Q: What are the two sequences?

A: The target is a DsrE family protein from Candidatus Lambdaproteobacteria, possibly a single domain of it: MKLGILVVNGDQKNHLEGLARAALERGWSVKVFLNDDGVRLLEDPLLPELAQAGAGISFCETSARSLKIALEKVPRSLKRGTQLQHAMLHQFSDQIVVL

The starting binder is an antibody Fv: VH: EVQLLESGGGLVQPGGSLRLSCAASGFTFKDHSMSWVRQAPGKGLEWVSAILGELGLAYYADSVKGRFTISRDNSKNTLYLQMNSLRAEDTAVYYCVKGLLNLGFYRSKYRPSWGRGTTVTVSS VL: QSVLTQPPSVSEAPGQRVTIACSGSSSNFEDLDISWYQQLPGKAPTLLIYYDDERASGVSDRFSGSKSGTSASLAISGLQSEDEADYYCAASSDTSPTAVFGGGTKVTVL

Backbone model:
């Protein structure tokens, strides 16, 4: 199973954690894209931990700059992306959840 | 000031068990991943185990997998290492480490800190 | 097991510069992050360098790290007697919580 998680609301950390944890425990391939307000999670340790647990993590660079996230401090495991990376999430995924 | 105080080491026979504890203070324990690293007498460092702070997932070196269990109690700010089926090659100083050794977090928030270590001796 | 190779020892006179090599096997070494730890006699290790060349907080600028190809280096300039210690490189990846240590290098100040 290939699960895509699009996060547009930075307050959805607990839902992201629950979905991603359950999918990874089942051996599913997981990709997460942070967009809009969701990029607030770039400073949260959850995202690097999900990457270390095997999830593919990327984020909208434009959204992060708009929210003044210090991009030089973001771990390299969290990949900078654009609208292309958002579209590639749909091509990757058997199922997509929006948070 | 970050402090990590290991305890529970001692002398044990092969096949025996020990439970190591690491009392943590000076930081918000529940927000941080934790690791165990060991050093056999006169030898180098060896990563043993880690537990993720947010996800709670546990990881083990192949040499200890199935015998050791890492756990934490966030209400007591304490990290544990349950060591079963101990072997002579498990003889080492065991260090509690705040964080993961990979340092793949938002750079300004995470730095590893090491405790003083506790000695485990596995001998007949 | 460990695939990081360090010289077992290096020595230099006070005030001089010493360099410690850390060599990996050839596959994806460039993709790994290299850290350096100092272990003073009888003490726990402390972090000196992470992400190949970034100094940890409070570490003297006499310590510097670099990485090129399949090798990384720690340099200690202005060598002082208190720099006598064992030094370990470690390799890790942002996508795995595991790490591998080199065998360690003993630095002796002559």
């Amino acid at each position: 199973m290939k699960l895509g998680i699009l996060v547009v609301n930075g307050d959805q950390k607990n839902h992201l954690e629950g979905l991603a944890r359950a999918a990874l425990e089942r051996g599913w391939s997981v990709k997460v894209f942070l967009n809009d307000d969701g990029v607030r999670l770039l400073e949260d340790p959850l995202l690097p931990e999900l990457a270390q647990a095997g999830a593919g993590i990327s984020f909208c660079e434009t959204s992060a700059r708009s929210l003044k996230i210090a991009l030089e401090k973001v771990p390299r495991s969290l990949k900078r992306g654009t609208q292309l990376q958002h579209a590639m999430l749909h091509q990757f995924s058997d199922q997509i959840v929006v948070l | 000031e970050v402090q990590l105080l290991e305890s529970g080491g001692g002398l044990v026979q092969p096949g025996g068990s020990l439970r190591l504890s690491c009392a943590a203070s000076g930081f918000t324990f529940k927000d941080h991943s934790m690791s165990w690293v060991r050093q056999a007498p006169g030898k180098g460092l060896e990563w043993v185990s880690a537990i993720l702070g947010e996800l709670g997932l546990a990881y083990y070196a192949d040499s200890v997998k199935g015998r050791f269990t890492i756990s934490r109690d966030n209400s007591k700010n304490t990290l544990y290492l349950q060591m079963n089926s101990l072997r002579a090659e498990d003889t080492a100083v065991y260090y509690c480490v705040k964080g993961l050794l990979n340092l793949g977090f938002y750079r300004s928030k995470y730095r590893p800190s090491w405790g003083r270590g506790t000695t485990v001796t596995v001998s007949s | 097991q460990s695939v990081l190779t360090q010289p077992p020892s290096v020595s230099e006179a006070p005030g001089q510069r010493v360099t410690i090599a850390c060599s990996g096997s050839s596959s994806n070494f460039e993709d790994l992050d290299i850290s350096w730890y100092q272990q003073l006699p009888g003490k726990a290790p402390t972090l000196l360098i992470y992400y190949d060349d970034e100094r940890a907080s409070g570490v003297s600028d006499r310590f510097s790290g670099s990485k090129s190809g399949t090798s990384a280096s720690l340099a200690i300039s202005g060598l002082q007697s208190e720099d006598e210690a064992d030094y370990y490189c470690a390799a890790s990846s942002d996508t795995s919580p595991t790490a591998v240590f080199g065998g360690g290098t003993k630095v002796t100040v002559l």

Numbering runs sequentially along each chain. H: and L: mark the binder's heavy and light chains, and unprefixed residues belong to the target. All structures and binding outcomes here come from a model, and none is measured.

Q: Where does the antibody sit?

A: On a surface formed by helical residues from Lys13 to Glu25, a mostly helical stretch from Leu42 to Ala53, and a loop-rich segment from Ile69 to Leu78. CDR-H2 gathers around Glu49, CDR-H3 reaches Glu43 and Lys73, and L:Asp33 forms a salt bridge with Arg76. Each mutant is built on the baseline, the best design so far, and compared with it.

Q: What happens with H:G53T and H:R107G?

A: Predicted binding is greatly reduced. In the baseline, the backbone of H:Gly53 in CDR-H2 hydrogen-bonds to Glu49, and that of H:Arg107 in CDR-H3 to the Lys73 backbone. The mutant cannot be placed reliably. Threonine restricts a backbone and glycine loosens it, so either might disturb these bonds.

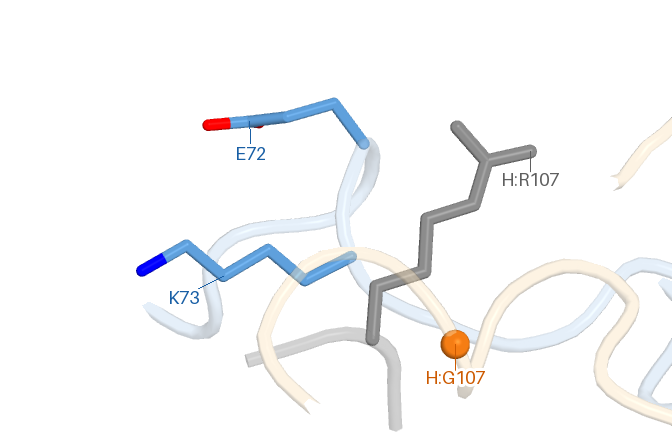
H:R107G near Glu72 and Lys73, overlaid on the baseline pose, with the old side chain gray, the new one orange and target residues blue. These views use one predicted model apiece and draw its polar contacts as dashes; some don't hold up in repeat predictions, and the text doesn't count them.

Q: And H:G53T with H:Y110V?

A: The calculation strongly disfavors it, and its position on the target is uncertain. H:Tyr110 in CDR-H3 has no steady target contact to lose. Suspicion falls on the shared threonine, though neither mutant isolates it.

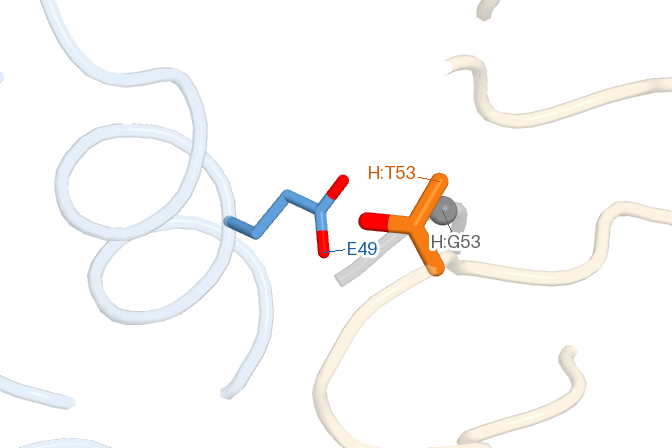
H:G53T beside Glu49, overlaid on the baseline pose.

Q: How about H:L52Y and H:G56Y, both in CDR-H2?

A: Predicted binding is essentially unchanged. H:Tyr52 rests against Glu49 as the leucine does, and H:Tyr56 grazes Glu49 where the glycine grazes Arg21. CDR-H3 loses contacts with Lys73 and the Glu43 backbone. The rings seem to fit without net benefit, and the baseline stays.

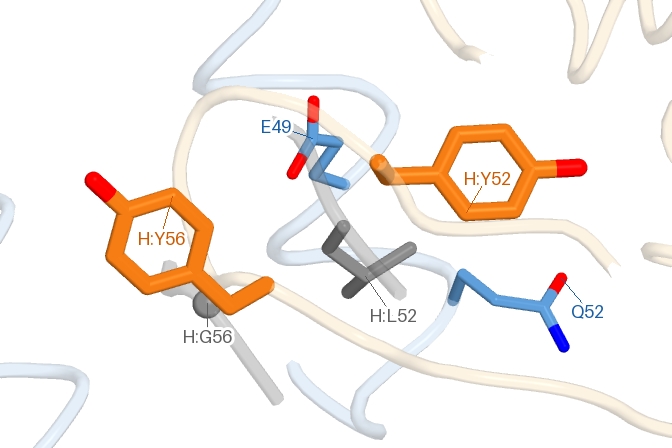
H:L52Y and H:G56Y with Glu49 and Gln52.

Q: What do H:L52P and H:Y59W do?

A: The pair is computed to be very unfavorable. H:Leu52 lies against Glu49, while H:Tyr59, also in CDR-H2, only brushes Gln52 and Ala53. No dependable pose emerges for the mutant. Proline may distort the backbone leading into the Glu49 contacts, but the larger tryptophan could contribute.

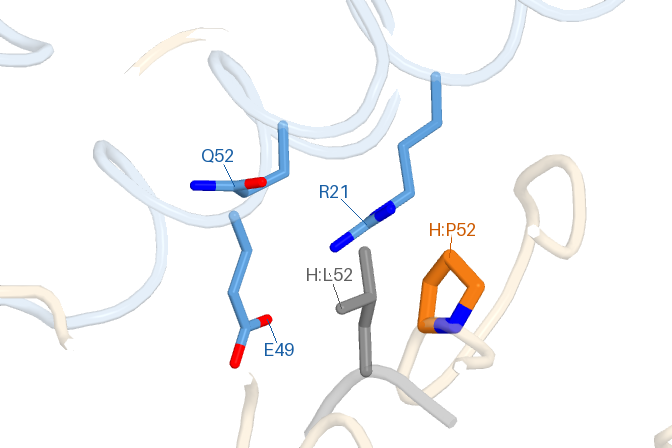
H:L52P with Arg21, Glu49 and Gln52.

Q: What about H:G56D with H:Y106F?

A: Predicted binding drops sharply. H:Tyr106 in CDR-H3 hydrogen-bonds to Glu43 and lies against it, Lys73 and Val74. Phenylalanine lacks the hydroxyl, while aspartate adds negative charge to a loop facing Glu49. Either could matter, and the mutant's placement is too uncertain to tell.

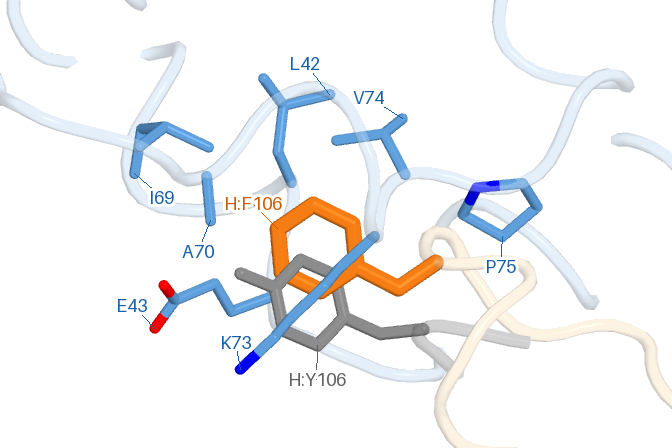
H:Y106F overlaid on the baseline pose, among target residues including Glu43, Lys73 and Val74.

Q: And H:L57R with H:Y110S?

A: This mutant is heavily disfavored by the calculation and has no reliable pose. H:Leu57 in CDR-H2 only skims Glu25 and Ala53. An arginine might pair with Glu25, but it would also approach the like-charged Arg21. The serine removes a ring that may support CDR-H3.

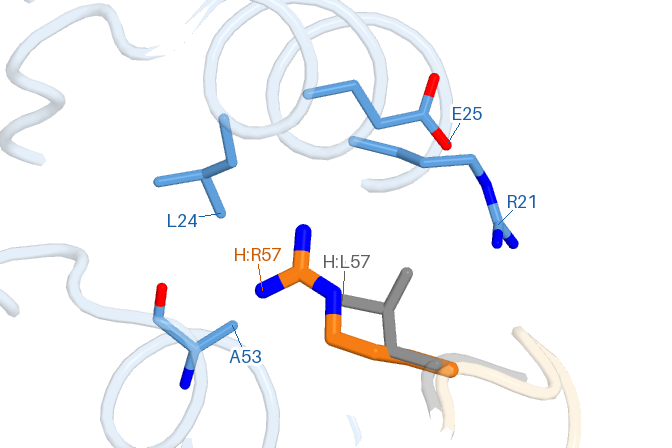
H:L57R overlaid on the baseline pose near Arg21, Leu24, Glu25 and Ala53.

Q: How do H:Y59D and H:Y110L fare?

A: Predicted binding is much reduced, with no trustworthy placement. Neither tyrosine makes substantial target contact, so the contacts do not explain this. Every replacement at these positions accompanies a large predicted loss, hinting at a structural role within the antibody.

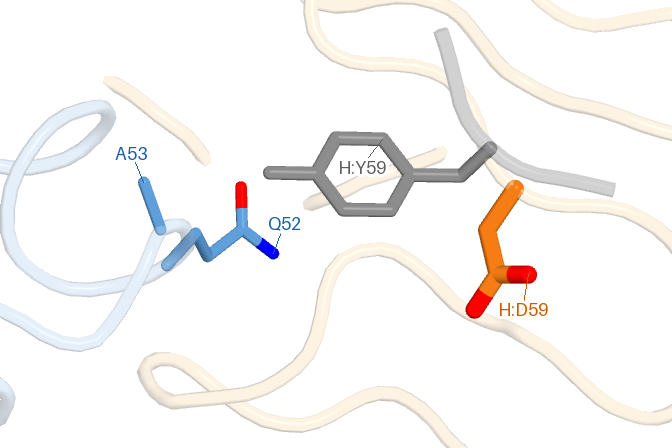
H:Y59D near Gln52 and Ala53.

Q: What comes of H:E54Y and H:L57F?

A: Predicted binding is improved, and this becomes the baseline. H:Glu54 in CDR-H2 has a salt bridge with Lys13 but sits close to the acidic Glu17 and Asp44. Tyrosine removes that like-charge pairing, hydrogen-bonds to Lys13 and lies against Glu17, Pro45, Leu46 and Glu49, keeping the backbone bonds to Arg21 and Glu49.

H:Phe57 spreads over Arg21, Leu24, Glu25 and Ala53, where leucine makes only glancing contact. Even charged residues offer carbon chains for a ring to cover. Both substitutions plausibly help, despite some lost CDR-H3 contacts with Lys73 and Val74.

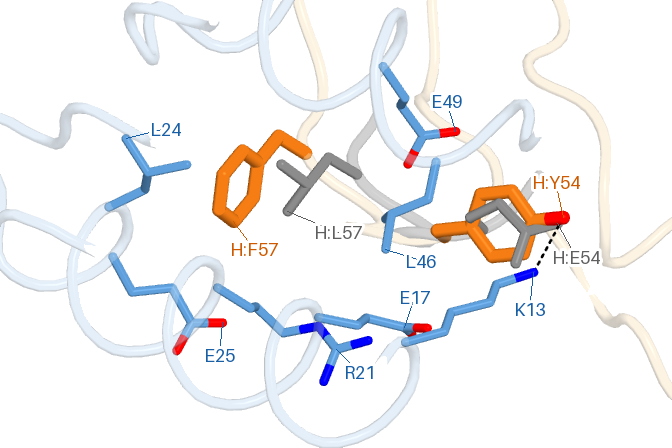
H:E54Y and H:L57F with Lys13, Glu17, Arg21, Leu24, Glu25, Leu46 and Glu49.

Q: What about H:F105R with L:D94G?

A: The calculation favors them, and both are carried forward. In CDR-H3, H:Phe105 lies against Pro48 and Pro75, whereas the arginine rests on Pro45. In CDR-L3, L:Asp94 contacts Ser77, whereas the glycine makes a backbone-to-backbone hydrogen bond with Gln52. H:Asp31 also reaches Pro45. Adding a positive charge and removing a negative one may suit this acidic stretch, though the credit cannot be divided.

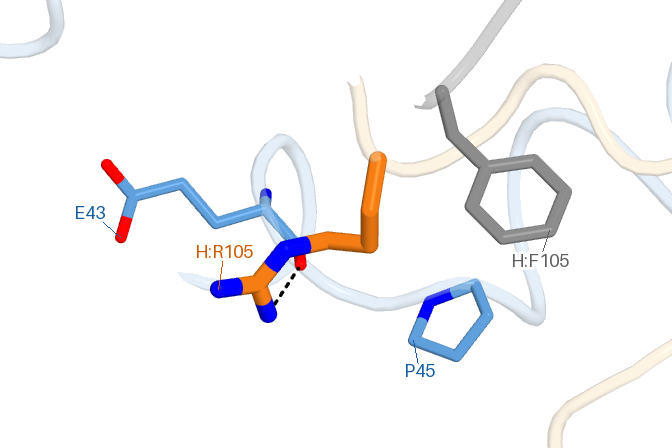
H:F105R with Glu43 and Pro45, the previous binder overlaid on the new pose.

Q: And H:L55Y with L:P97S?

A: These are computed to be highly unfavorable, and the pose becomes uncertain. H:Leu55 in CDR-H2 nestles among Arg21, Glu49 and Leu50, its backbone bonded to Glu49. Tyrosine may be too large there. L:Pro97 hardly reaches Gln52, but it could help shape CDR-L3.

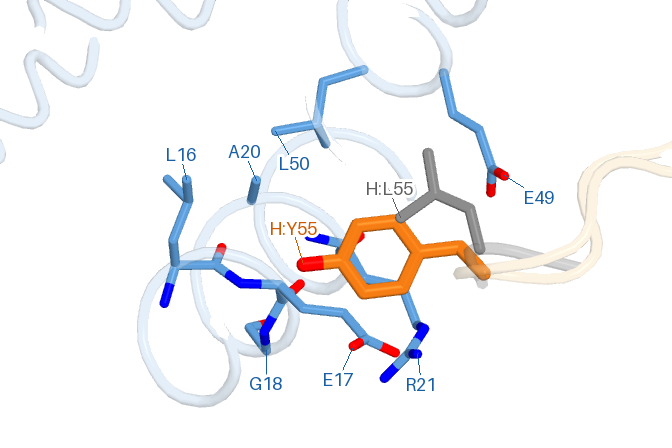
H:L55Y overlaid on the baseline pose, among target residues including Glu17, Arg21, Glu49 and Leu50.

Q: What is the result of H:K30S and H:G53K?

A: A large reduction in predicted binding. The serine gives up a faint CDR-H1 contact with Glu17. H:Lys53 keeps the backbone bond to Glu49 but gains no salt bridge. H:Asp31 leaves Pro45, while the H:Leu55 backbone gains a bond to Arg21. These small shifts do not account for so large a loss.

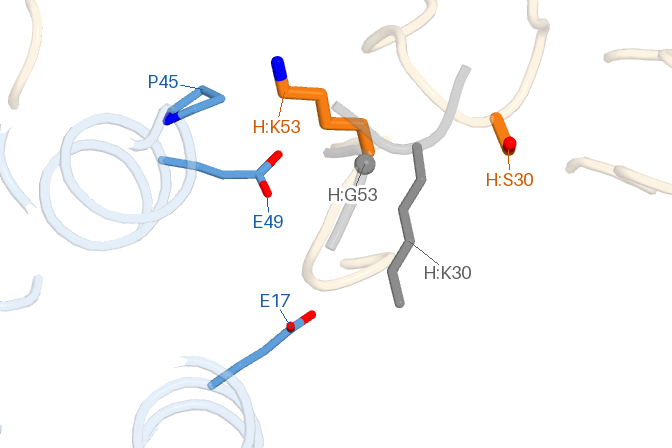
H:G53K and H:K30S with Glu17, Pro45 and Glu49.

Q: How about H:L52V with H:L103H?

A: The calculation disfavors this by a wide margin and cannot settle on a pose. Valine is shorter than the leucine lying against Glu49, and it branches next to the backbone. Histidine puts a polar ring in CDR-H3 where H:Leu103 grazes the nonpolar Pro48 and Pro75. Either could be responsible.

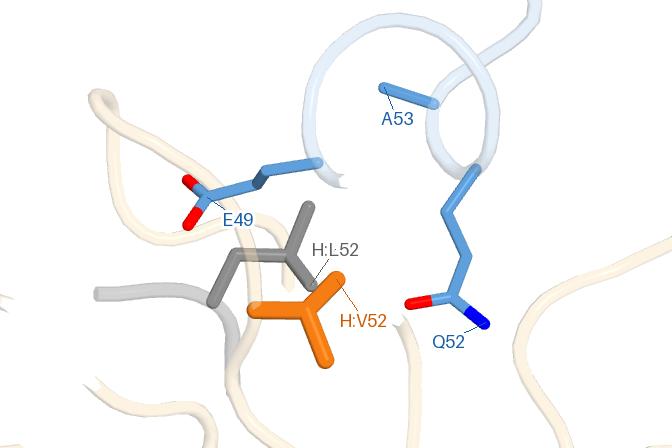
H:L52V overlaid on the baseline pose near Glu49, Gln52 and Ala53.

Q: And H:G53L with H:G56N?

A: Predicted binding falls steeply. Position 53 keeps its backbone bond to Glu49, position 56 still just brushes that residue, and only the H:Asp31 contact with Pro45 goes. Threonine, lysine and leucine at H:53 all accompany large predicted losses, suggesting that the loop needs glycine's small size or backbone freedom, although each comes with another substitution.

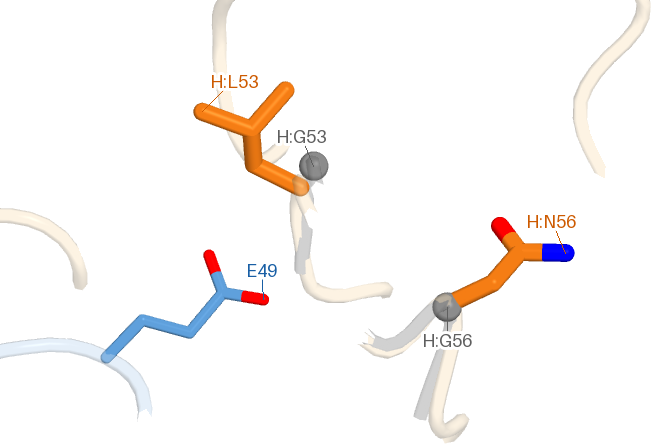
H:G53L and H:G56N beside Glu49.

Q: What do H:F57L and H:R105F do?

A: Predicted binding is reduced. Both restore starting residues. H:Leu57 loses Arg21 and only skims Leu24, Glu25 and Ala53, while H:Phe105 leaves Pro45 for faint contact with Lys73 and Pro75. New contacts from H:Leu100 to Gln52 and H:Tyr106 to Leu42 apparently do not compensate. At least one of the two replaced residues seems useful.

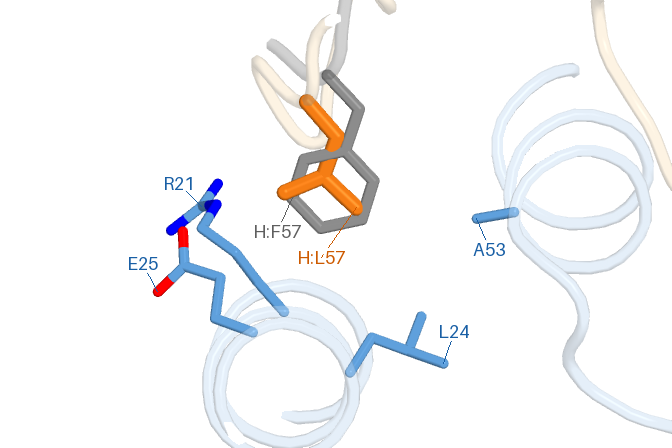
H:F57L with Arg21, Leu24, Glu25 and Ala53.

Q: What about H:F57H with L:S96T?

A: This pair is strongly disfavored by the calculation. Histidine retains only a trace of the phenylalanine's contacts, at Ala53, and in CDR-L3 the threonine loses the serine's backbone bond to Gln52. The loss comes despite a new salt bridge from H:Lys30 to Glu17 and contact between H:Arg107 and Lys73. A smaller, polar ring seems a poor cover for the Leu24 patch.

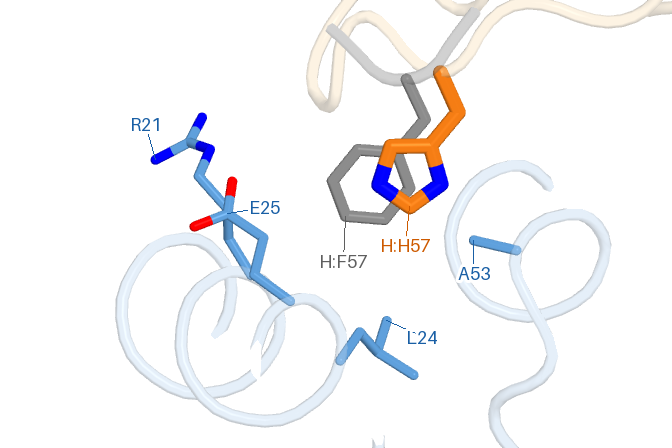
H:F57H with Arg21, Leu24, Glu25 and Ala53.

Q: And H:L103R with L:Y51F?

A: Predicted binding is far lower, and the mutant has no reliable placement. H:Leu103 sits at the edge of Pro48 and Pro75, and L:Tyr51 in CDR-L2 lightly touches Pro75. Such slight contacts explain little, though a long, charged side chain may fit badly beside the prolines.

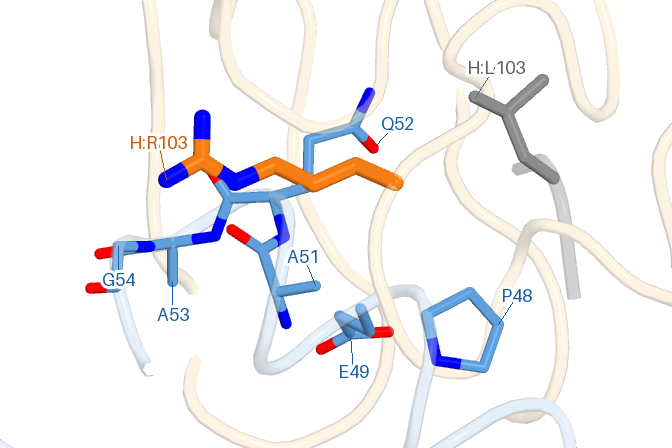
H:L103R overlaid on the baseline pose, near target residues including Pro48, Glu49 and Gln52.

Q: How do H:L52I and H:L103Q fare?

A: They are computed to be very unfavorable. Isoleucine only grazes Glu49 and Ala53, glutamine makes no steady contact, and H:Phe57 slips off Arg21. Since tyrosine is tolerated at H:52, the trouble with isoleucine, valine and proline may be crowding near the backbone. However, the isoleucine and valine mutants also make H:103 polar, which could explain their results instead.

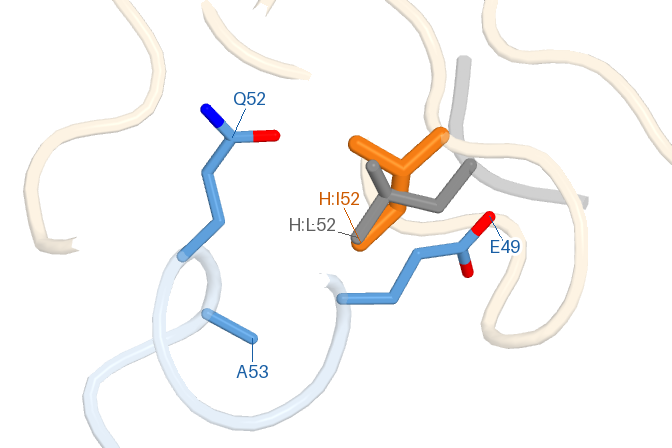
H:L52I with Glu49, Gln52 and Ala53.

Q: What happens with H:G99D and H:R107Y?

A: Predicted binding improves, giving a new baseline. In CDR-H3, neither glycine nor aspartate at H:99 makes steady target contact, nor by now does H:Arg107. H:Tyr107 hydrogen-bonds to the Leu42 backbone and lies against Glu43, Asp44, Pro45, Pro48 and Pro75. H:Tyr106 gains Ile69 and H:Tyr110 gains Pro45, while H:Tyr54 loses Lys13 and H:Asp31 loses Pro45. Aromatic rings sit well against prolines, so the tyrosine is the likelier cause, though the aspartate might help shape the loop.

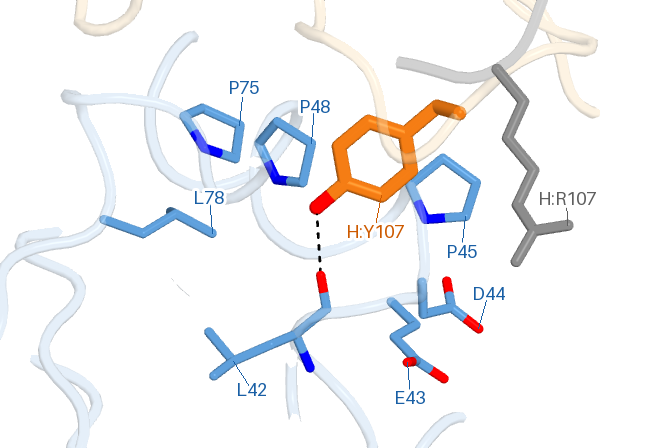
H:R107Y with Leu42, Glu43, Asp44, Pro45, Pro48, Pro75 and Leu78, the previous binder overlaid on the new pose.

Q: Which design is best overall?

A: That baseline, carrying H:E54Y, H:L57F, H:G99D, H:F105R, H:R107Y and L:D94G. Its predicted binding is far better than the starting design's, and its interface is modelled with confidence: VH: EVQLLESGGGLVQPGGSLRLSCAASGFTFKDHSMSWVRQAPGKGLEWVSAILGYLGFAYYADSVKGRFTISRDNSKNTLYLQMNSLRAEDTAVYYCVKDLLNLGRYYSKYRPSWGRGTTVTVSS VL: QSVLTQPPSVSEAPGQRVTIACSGSSSNFEDLDISWYQQLPGKAPTLLIYYDDERASGVSDRFSGSKSGTSASLAISGLQSEDEADYYCAASSGTSPTAVFGGGTKVTVL

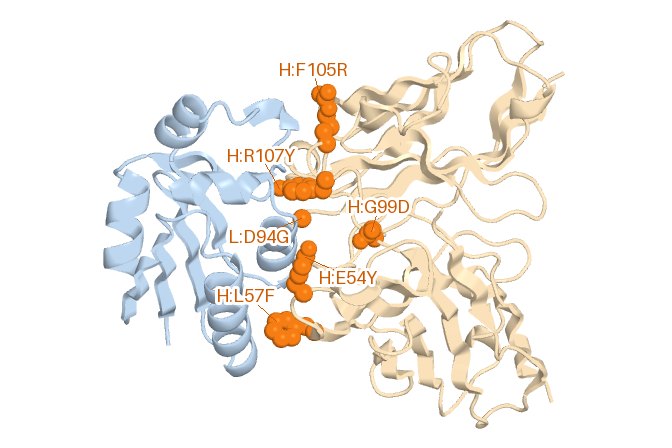
The whole final complex, with the target pale blue, the binder pale orange and side chains that differ from the start as orange spheres.

Q: What does this target want from a binder?

A: The predictions favor a CDR-H2 wrapped around Glu49, with hydrogen bonds from H:Ser33 and the backbone of H:Gly53, H:Tyr54 and H:Leu55. They favor leucines at H:52 and H:55, an uncharged ring at H:54 between Glu17 and Pro45, and a nonpolar ring at H:57 over Arg21 and Leu24.

In CDR-H3, the favored design has tyrosines at H:106 and H:107, which combine broad contact with hydrogen bonds to the backbone of Ala70 and Leu42, respectively. H:Leu103 meets Pro48, H:Tyr110 meets Pro45, and H:Arg105 now rests on Lys73. On the light chain, L:Asp33 and L:Asp52 pair with Arg76, although L:Lys67 remains a like charge nearby. L:Tyr51 bonds to the Val74 backbone and L:Gly94 to that of Gln52.

The predictions argue against any side chain at H:53, proline or beta-branching at H:52, extra bulk at H:55, polar residues at H:57 or H:103, and replacing H:Tyr59 or H:Tyr110. Because every mutant pairs two substitutions, these preferences remain inferences.